Researcher: The target is UPF0758 protein VS_0182, MPN domain, from Vibrio atlanticus.

Target: ALTSPSHTKLYLSSILRDRQREAFYILFLDNQNRVIKDEVMFEGTIDAASVYPREVVKRALHHNAAALILAHNHPSGVAEPSQADRRITRRLTDALALVDIRILDHFVVGDGEVISFAERGWI

Starting nanobody, numbered sequentially: EVQLVESGGGLVQPGRSLTLSCAASGFTFRLYIMGWYRQAPGKQRELVAAILNKITLYADSVKGRFTISRDNAKNSIYLQMNSLRPEDTALYYCAASSIQNLYKMYWGQGTQVTVSS

Predicted starting complex, target first:
């Protein structure tokens, strides 16, 4: 069946677009890509000092997730991902791969635009 | 069983308007993401518009000309298409997905819109 990043972008925008601070959000998925749970994992500036792979791994294992979709917002409204966004995405991908959990995409939510790492070829 | 039934397609002259409707059943309508997609011959199916509650998303090619709306009481979505152009000619599909399975899309059978003189 066709996947629809447009529907995922719309959903994530409804949750993240109007937030005043950065929030790192995760959709925890089962083996059939159904959402088991979605939640805010971290708040504040998203970088290596604020995003903890250990905590993401713990939460993913708690939910018995097979895959994750990552998201965060830019309160500035500019959705273009930063170098820090790309580095943390790689760190999380590597950490979760060690426990056989895939990261399917990372969405960055701005004002009026949502950018997908997978559409950019970065995942 | 999820069912999506489109209607309202037809042949129209450029510059005219047309309204498409999609009646939905078999799921809790207000909890689903609904959308309109289109496919012209030889091209891939593309998003036209999508809606969740009051939040909408439009393809750049239709912004300002097309409007998606939903009526939860009638389990229906609509696409108001104004200022139609020949490049809007396509088979238009209603689509639905739930947030519980964002990779599962349900599709209607489509309604043809043809814009020509």
């Amino acid at each position: 069946a066709l996947t629809s990043p447009s529907h995922t972008k719309l959903y994530l925008s409804s949750i993240l677009r109007d937030r005043q601070r950065e929030a790192f959000y995760i959709l925890f998925l089962d083996n059939q890509n159904r959402v088991i749970k979605d939640e805010v994992m971290f708040e504040g500036t998203i970088d290596a000092a604020s995003v903890y792979p250990r905590e993401v791994v713990k939460r993913a294992l708690h939910h018995n997730a097979a895959a994750l979709i990552l998201a965060h917002n830019h309160p500035s409204g500019v959705a273009e991902p930063s170098q820090a966004d790309r580095r943390i995405t790689r760190r999380l991908t590597d950490a979760l791969a060690l426990v056989d959990i895939r990261i399917l995409d990372h969405f960055v939510v701005g004002d009026g635009e949502v950018i997908s790492f997978a559409e950019r070829g970065w995942i | 069983e999820v069912q999506l039934v489109e209607s309202g397609g037809g042949l129209v002259q450029p510059g005219r308007s047309l309204t498409l409707s999609c009646a939905a059943s078999g799921f809790t309508f207000r909890l689903y993401i609904m959308g309109w997609y289109r496919q012209a011959p030889g091209k891939q199916r593309e998003l036209v518009a999508a809606i969740l509650n009051k939040i909408t998303l439009y393809a750049d090619s239709v912004k300002g000309r097309f409007t998606i709306s939903r009526d939860n009481a009638k389990n229906s979505i609509y696409l108001q298409m104004n200022s139609l152009r020949p490049e809007d000619t396509a088979l238009y599909y209603c689509a639905a997905s739930s947030i519980q399975n964002l990779y599962k899309m349900y599709w209607g059978q489509g309604t043809q819109v043809t814009v020509s003189s």

Modeller: All structures and outcomes here are computed predictions, not measurements.

Researcher: In the binder's CDR3, Gln100 makes a backbone-to-backbone hydrogen bond with target Val35. Does Gln100Asn make the association less stable?

Modeller: Yes, it is predicted to be less stable. No reliable pose emerges to explain why the shorter amide fares worse. The starting sequence remains the working design.

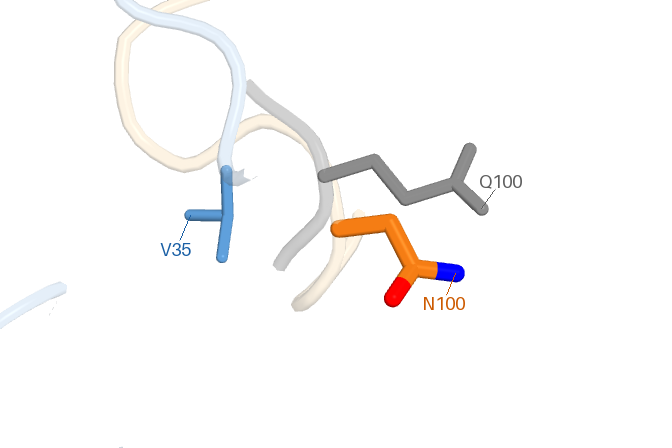
Gln100Asn beside target Val35, with the old side chain gray, the new one orange and target residues blue. Each close-up shows one of several predicted models, with close polar atoms joined by dashes; a bond that most other predictions lack is treated as absent in the text.

Researcher: Binder Tyr103 rests against target Asn33 and Ile69. Assess whether Gln100Asn/Tyr103Trp damages binding.

Modeller: It does; predicted binding suffers greatly, and the pose is uncertain. The loss exceeds that of Gln100Asn alone, suggesting that the larger ring fits poorly at 103.

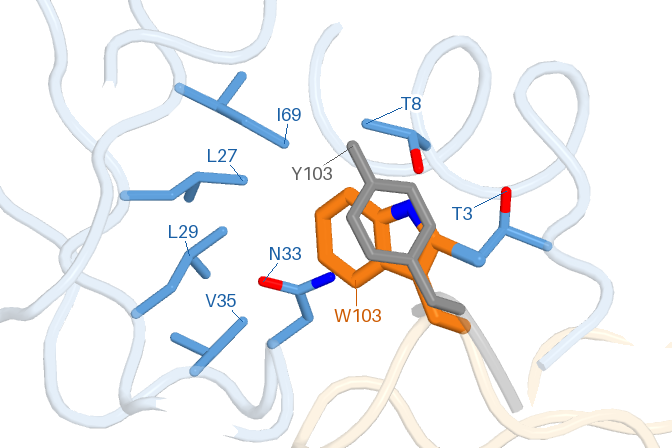
Tyr103Trp among target residues including Asn33, Val35 and Ile69.

Researcher: In CDR2, Ala50 grazes target His7 and Leu10, while Ile55 lies against target Leu10 and Ser14. Is the effect of Ala50Tyr/Ile55Tyr on affinity positive, negative, or null?

Modeller: Strongly negative, as modelled. The binder cannot be placed with confidence. Two added rings may crowd the target helix, but their effects cannot be separated.

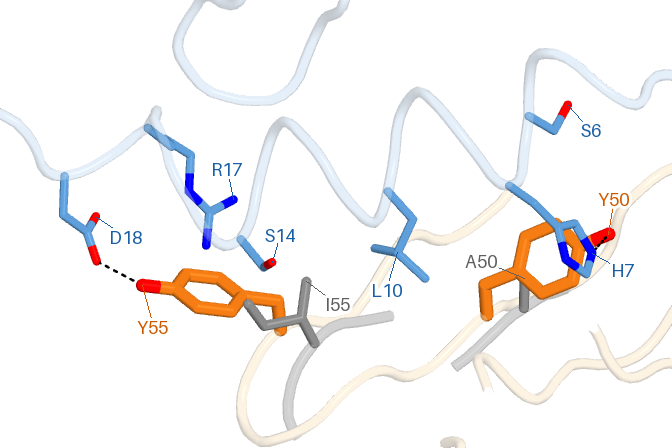
Ala50Tyr/Ile55Tyr near target His7, Leu10, Ser14 and Arg17.

Researcher: Binder Leu52 contacts target Leu10 and Tyr11, and Gln100 has its backbone bond to target Val35. Does Leu52Phe/Gln100Arg destabilize the association?

Modeller: No, predicted stability rises, and this becomes the working design. Phe52 keeps both contacts and reaches target Ser14. Arg100 retains the backbone bond, leans on target Val35, hydrogen-bonds to target Tyr11 and forms a salt bridge with target Asp38. Broader helix coverage, charge pairing or both could account for the gain.

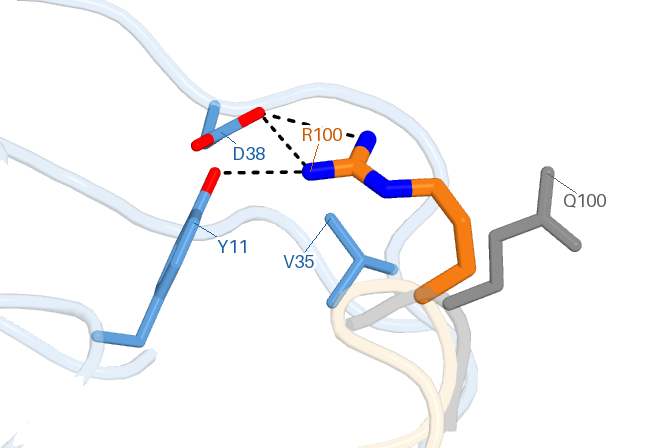
Gln100Arg with target Tyr11, Val35 and Asp38.

Researcher: Gly35 in CDR1 only just reaches target His7. Does Gly35Leu damage binding?

Modeller: It does; computed binding suffers badly, with no dependable pose. Glycine has no side chain, so I infer that leucine needs room this site lacks.

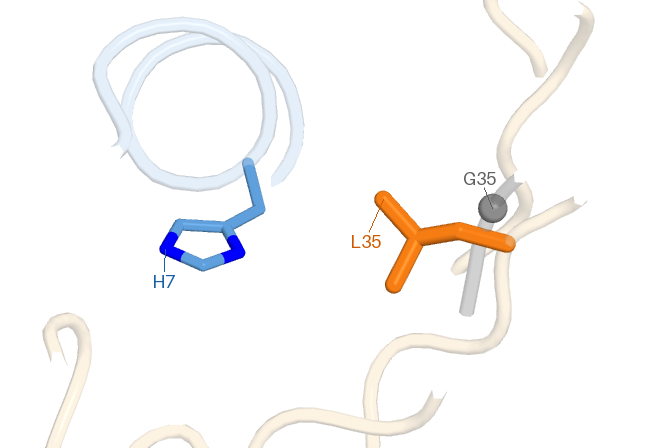
Gly35Leu beside target His7.

Researcher: Ile99 in CDR3 sits against target Tyr11. Is the effect of Ile99Pro positive, negative, or null?

Modeller: Positive for predicted affinity, so it joins the working design. Pro99 still meets target Tyr11, and binder Ile55 picks up target Arg17. Proline restricts the backbone and may hold the loop in a suitable shape.

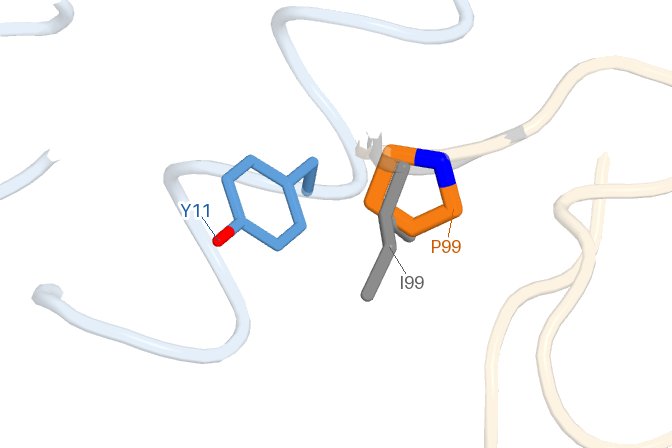
Ile99Pro beside target Tyr11.

Researcher: Binder Phe52 covers target Leu10, Tyr11 and Ser14. Does Phe52Gln make the association less stable?

Modeller: Yes, far less stable in the prediction. Gln52 keeps only Tyr11 of those partners, although binder Leu57 gains target Leu10 and binder Tyr103 gains target Leu2. A polar amide probably covers this largely hydrophobic patch poorly.

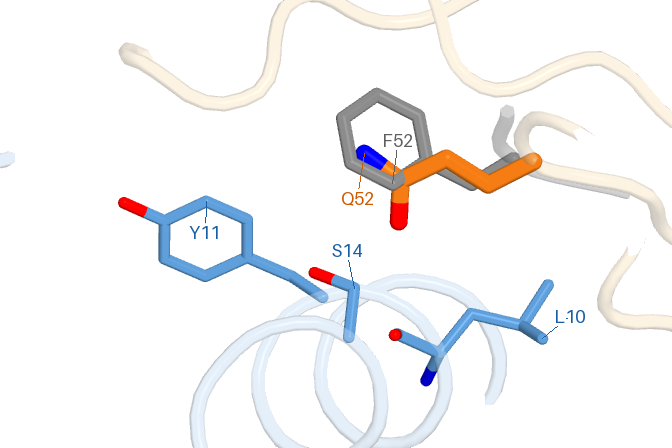
Phe52Gln with target Leu10, Tyr11 and Ser14.

Researcher: Binder Tyr103 now touches target Asn33, Ile69 and Leu104. Assess whether Tyr103Ser damages binding.

Modeller: It doesn't; predicted binding improves, and the working design takes the mutation. Ser103 touches target Asn33, hydrogen-bonds to the backbone of target Gln32, and uses its own backbone to bond with target Thr3. Binder Leu102 trades target Thr8 for Leu2 and pairs backbones with Thr3. In the framework, Tyr37 gains a hydrogen bond to target Ser4, while Leu47 leaves target Ser6. The small side chain may let CDR3 settle where its backbone can bond.

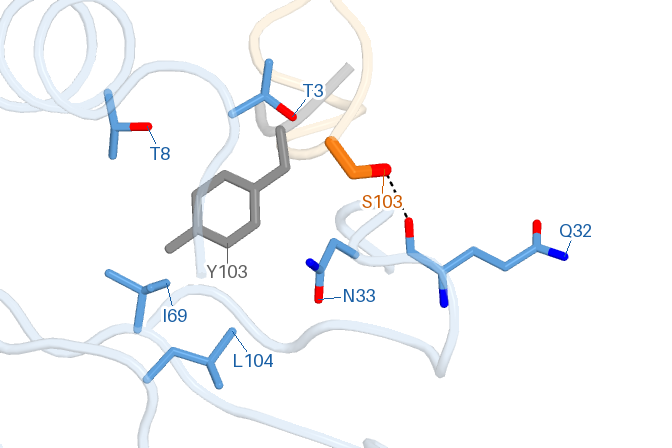
Tyr103Ser among target residues including Thr3, Gln32, Asn33 and Ile69.

Researcher: Binder Asn101 brushes target Gln32, Asn33 and Arg34. What is the effect of Asn101Asp on affinity?

Modeller: Essentially null, as computed, so Asn101 stays. Asp101 rests against target Arg34 without forming a salt bridge, while binder Ser103 loses its contact with target Asn33. These changes may offset each other.

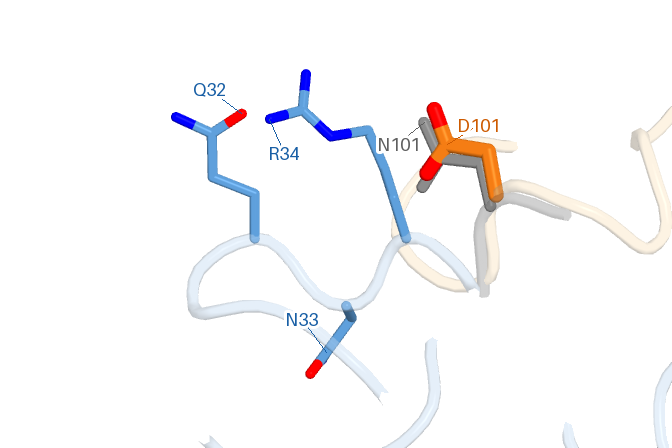
Asn101Asp with target Gln32, Asn33 and Arg34.

Researcher: Binder Leu57 touches target Ser6, and Arg100 engages target Val35 and Asp38. Does Leu57Glu/Arg100Asn loosen the association?

Modeller: Yes, modelled stability falls. Glu57 shifts to target Leu10. Asn100 keeps the backbone bond to target Val35 but loses the packing there and the salt bridge. Those losses are a plausible cause, though Glu57 may contribute.

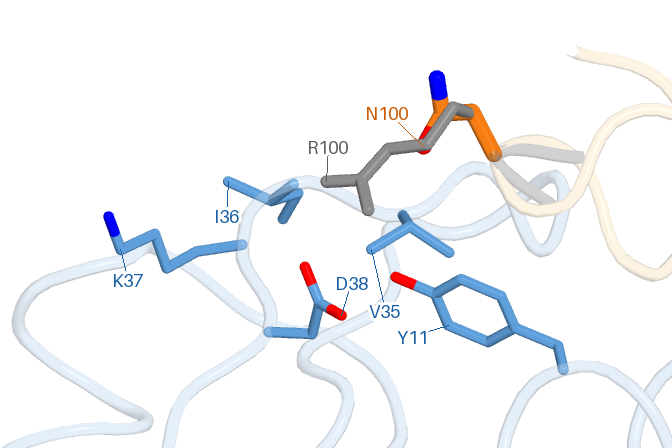
Arg100Asn near target Tyr11 and Val35 through Asp38.

Researcher: Binder Pro99 lies against target Tyr11. Assess whether Pro99Phe damages binding.

Modeller: It does; expected binding drops sharply. Phe99 still touches that tyrosine, but binder Arg100 loses its packing with target Val35 and its salt bridge to Asp38. Extra bulk or lost rigidity may displace the neighbouring arginine.

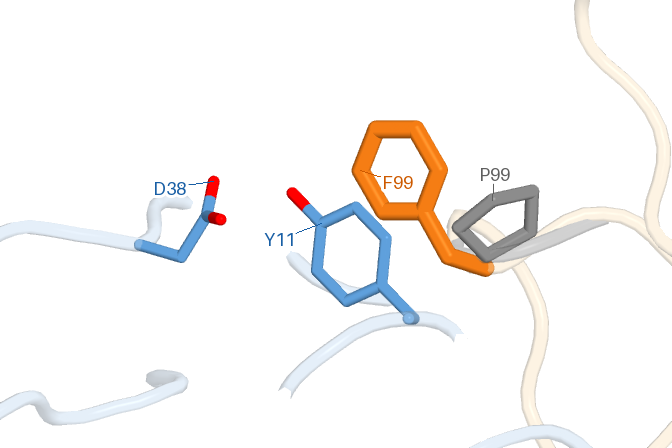
Pro99Phe with target Tyr11 and Asp38.

Researcher: Leu57Ile alters the CDR2 residue touching target Ser6. Is its effect positive, negative, or null?

Modeller: About null for predicted affinity, and Leu57 is retained. Isoleucine makes the same contact, suggesting that either branching pattern fits.

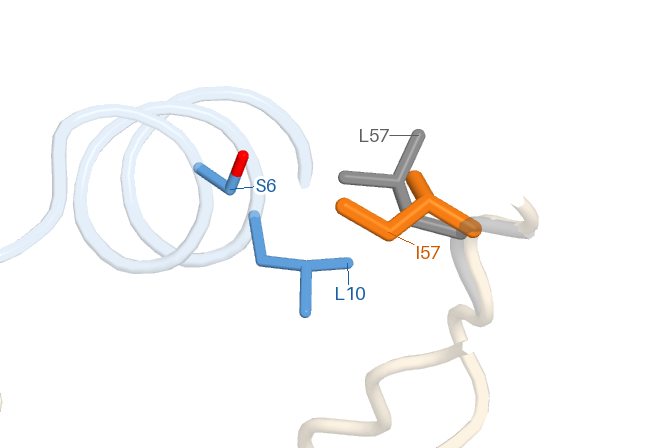
Leu57Ile with target Ser6 and Leu10.

Researcher: Binder Ala50 has only glancing contact with target His7 and Leu10. Does Ala50Thr make the association less stable?

Modeller: Yes, predicted stability declines. Thr50 presses against target Leu10 and binder Leu47 regains target Ser6, so the contacts alone don't explain it. A branched, polar side chain may be awkward in this space.

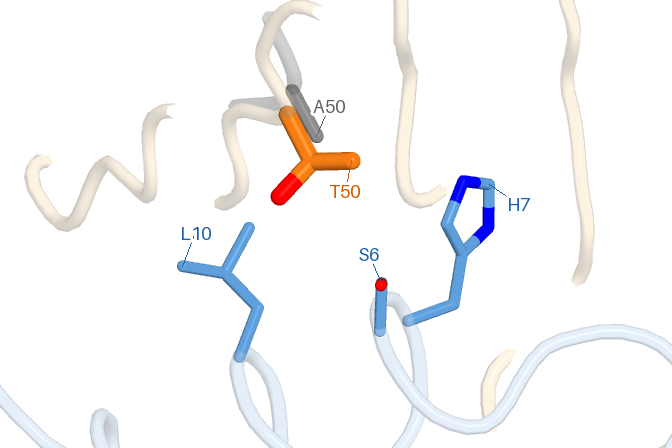
Ala50Thr with target Ser6, His7 and Leu10.

Researcher: Ile33 in CDR1 meets target His7, and Pro99 meets target Tyr11. Does Ile33Val/Pro99Val harm binding?

Modeller: It does; modelled binding suffers. Both valines keep those partners, and binder Ser97 adds packing against target His7. A smaller side chain at 33 or a freer backbone at 99 could be responsible, but the contacts don't decide it.

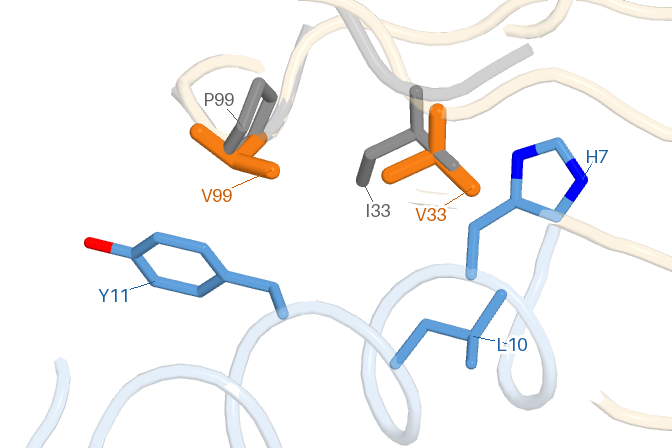
Ile33Val/Pro99Val with target His7, Leu10 and Tyr11.

Researcher: Binder Leu102 nestles among target Leu2, Leu29 and Val35, pairing backbones with Thr3 and Asn33. Binder Pro99 sits on target Tyr11. Is the effect of Pro99Arg/Leu102Tyr positive, negative, or null?

Modeller: Strongly negative in the prediction. Arg99 stays on target Tyr11. Tyr102 keeps the backbone pairing, adds a bond to target Thr3, and exchanges target Leu29 for Thr8, Leu27 and Ile69. Binder Ser103 loses target Asn33. The loop may be strained despite the added contacts, through either mutation or both.

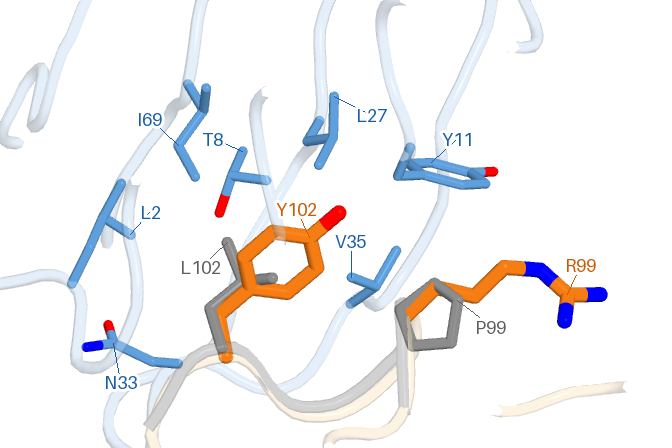
Pro99Arg/Leu102Tyr among target residues including Leu2, Tyr11, Leu27 and Val35.

Researcher: Binder Lys104 skims target Thr3. Does Lys104Leu destabilize the association?

Modeller: No, computed stability is about the same, and Lys104 stays. Leucine also scarcely reaches that threonine, so this side chain probably contributes little.

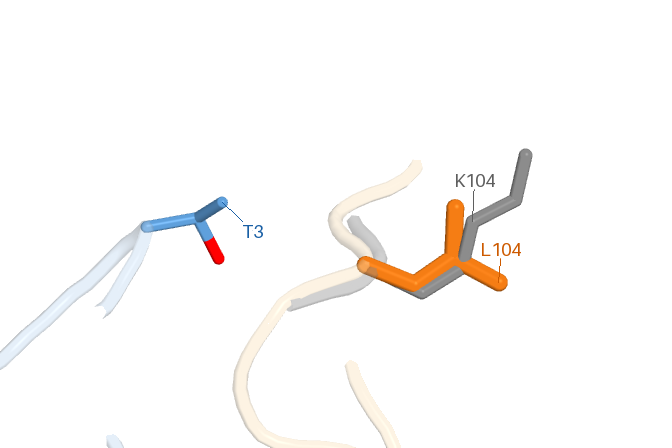
Lys104Leu beside target Thr3.

Researcher: Binder Ala50 grazes target His7 and Leu10, while Arg100 holds target Val35 and Asp38. Assess whether Ala50Asn/Arg100Glu damages binding.

Modeller: It does; predicted binding suffers severely. Asn50 hydrogen-bonds to target Ser6 and His7 and touches Leu10, but Glu100 loses both the salt bridge and the backbone bond. Repulsion from target Asp38 is a likely factor, though crowding at 50 may add to it.

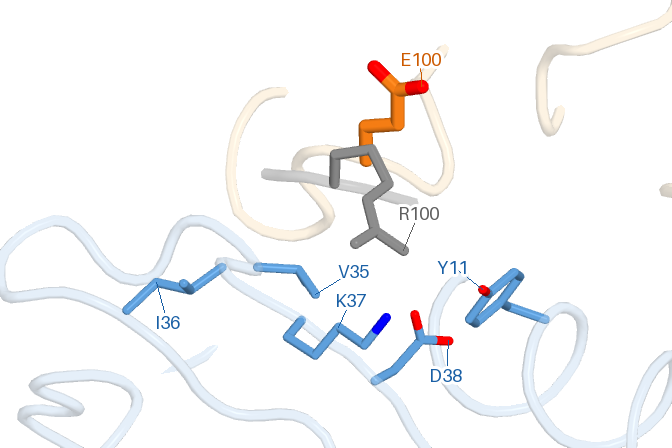
Arg100Glu near target Tyr11 and Val35 through Asp38.

Researcher: Binder Phe52 and Ile55 both contact target Leu10 and Ser14, with Phe52 also on target Tyr11. Is the effect of Phe52Leu/Ile55Phe positive, negative, or null?

Modeller: Roughly null, as modelled, so the working design stands. Leu52 gives up target Ser14, while Phe55 spans target Leu10, Ser13, Ser14 and Arg17. A ring at 55 may compensate for the one removed at 52.

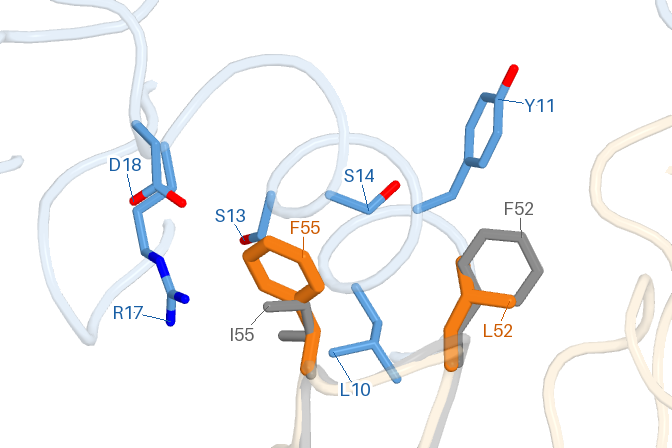
Phe52Leu/Ile55Phe near target Leu10, Tyr11, Ser13, Ser14 and Arg17.

Researcher: Which design is best overall?

Modeller: The one carrying Leu52Phe/Ile99Pro/Gln100Arg/Tyr103Ser. It is predicted to bind far better than the start, with a confidently modelled interface.

Final nanobody: EVQLVESGGGLVQPGRSLTLSCAASGFTFRLYIMGWYRQAPGKQRELVAAIFNKITLYADSVKGRFTISRDNAKNSIYLQMNSLRPEDTALYYCAASSPRNLSKMYWGQGTQVTVSS

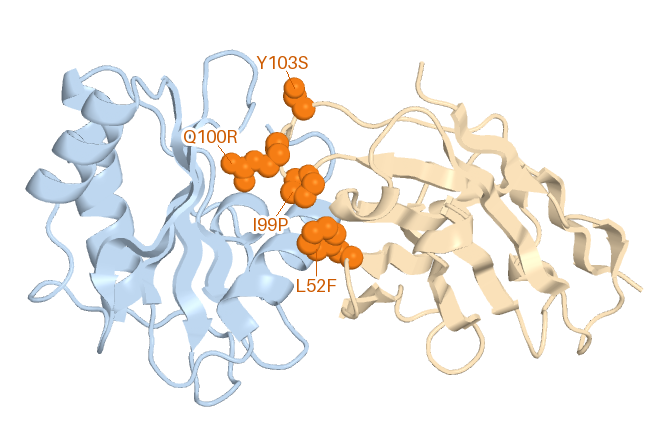
The final complex, with the target pale blue, the binder pale orange and side chains that differ from the start as orange spheres.

Researcher: What does this target want from a binder?

Modeller: The predictions favor hydrophobic cover for the target helix around Leu10, Tyr11 and Ser14, supplied by binder Phe52 and Ile55. Target His7 is surrounded by binder Ile33, Tyr37, Ser97 and Met105, though no design isolates their contributions. Nearby, binder positions 35 and 50 do best as glycine and alanine.

In CDR3, they favor proline at 99, arginine at 100 facing target Asp38, leucine at 102 among hydrophobic target residues, and a small, polar serine at 103. This loop's backbone bonds to target Thr3, Asn33 and Val35. Binder positions 57, 101 and 104 tolerate the single mutations tried.

The predictions argue against enlarging binder positions 35 and 50, a polar amide at 52, large rings at 99 or 103, and probably a short or acidic side chain at 100. Extra contacts alone do not ensure better predicted binding.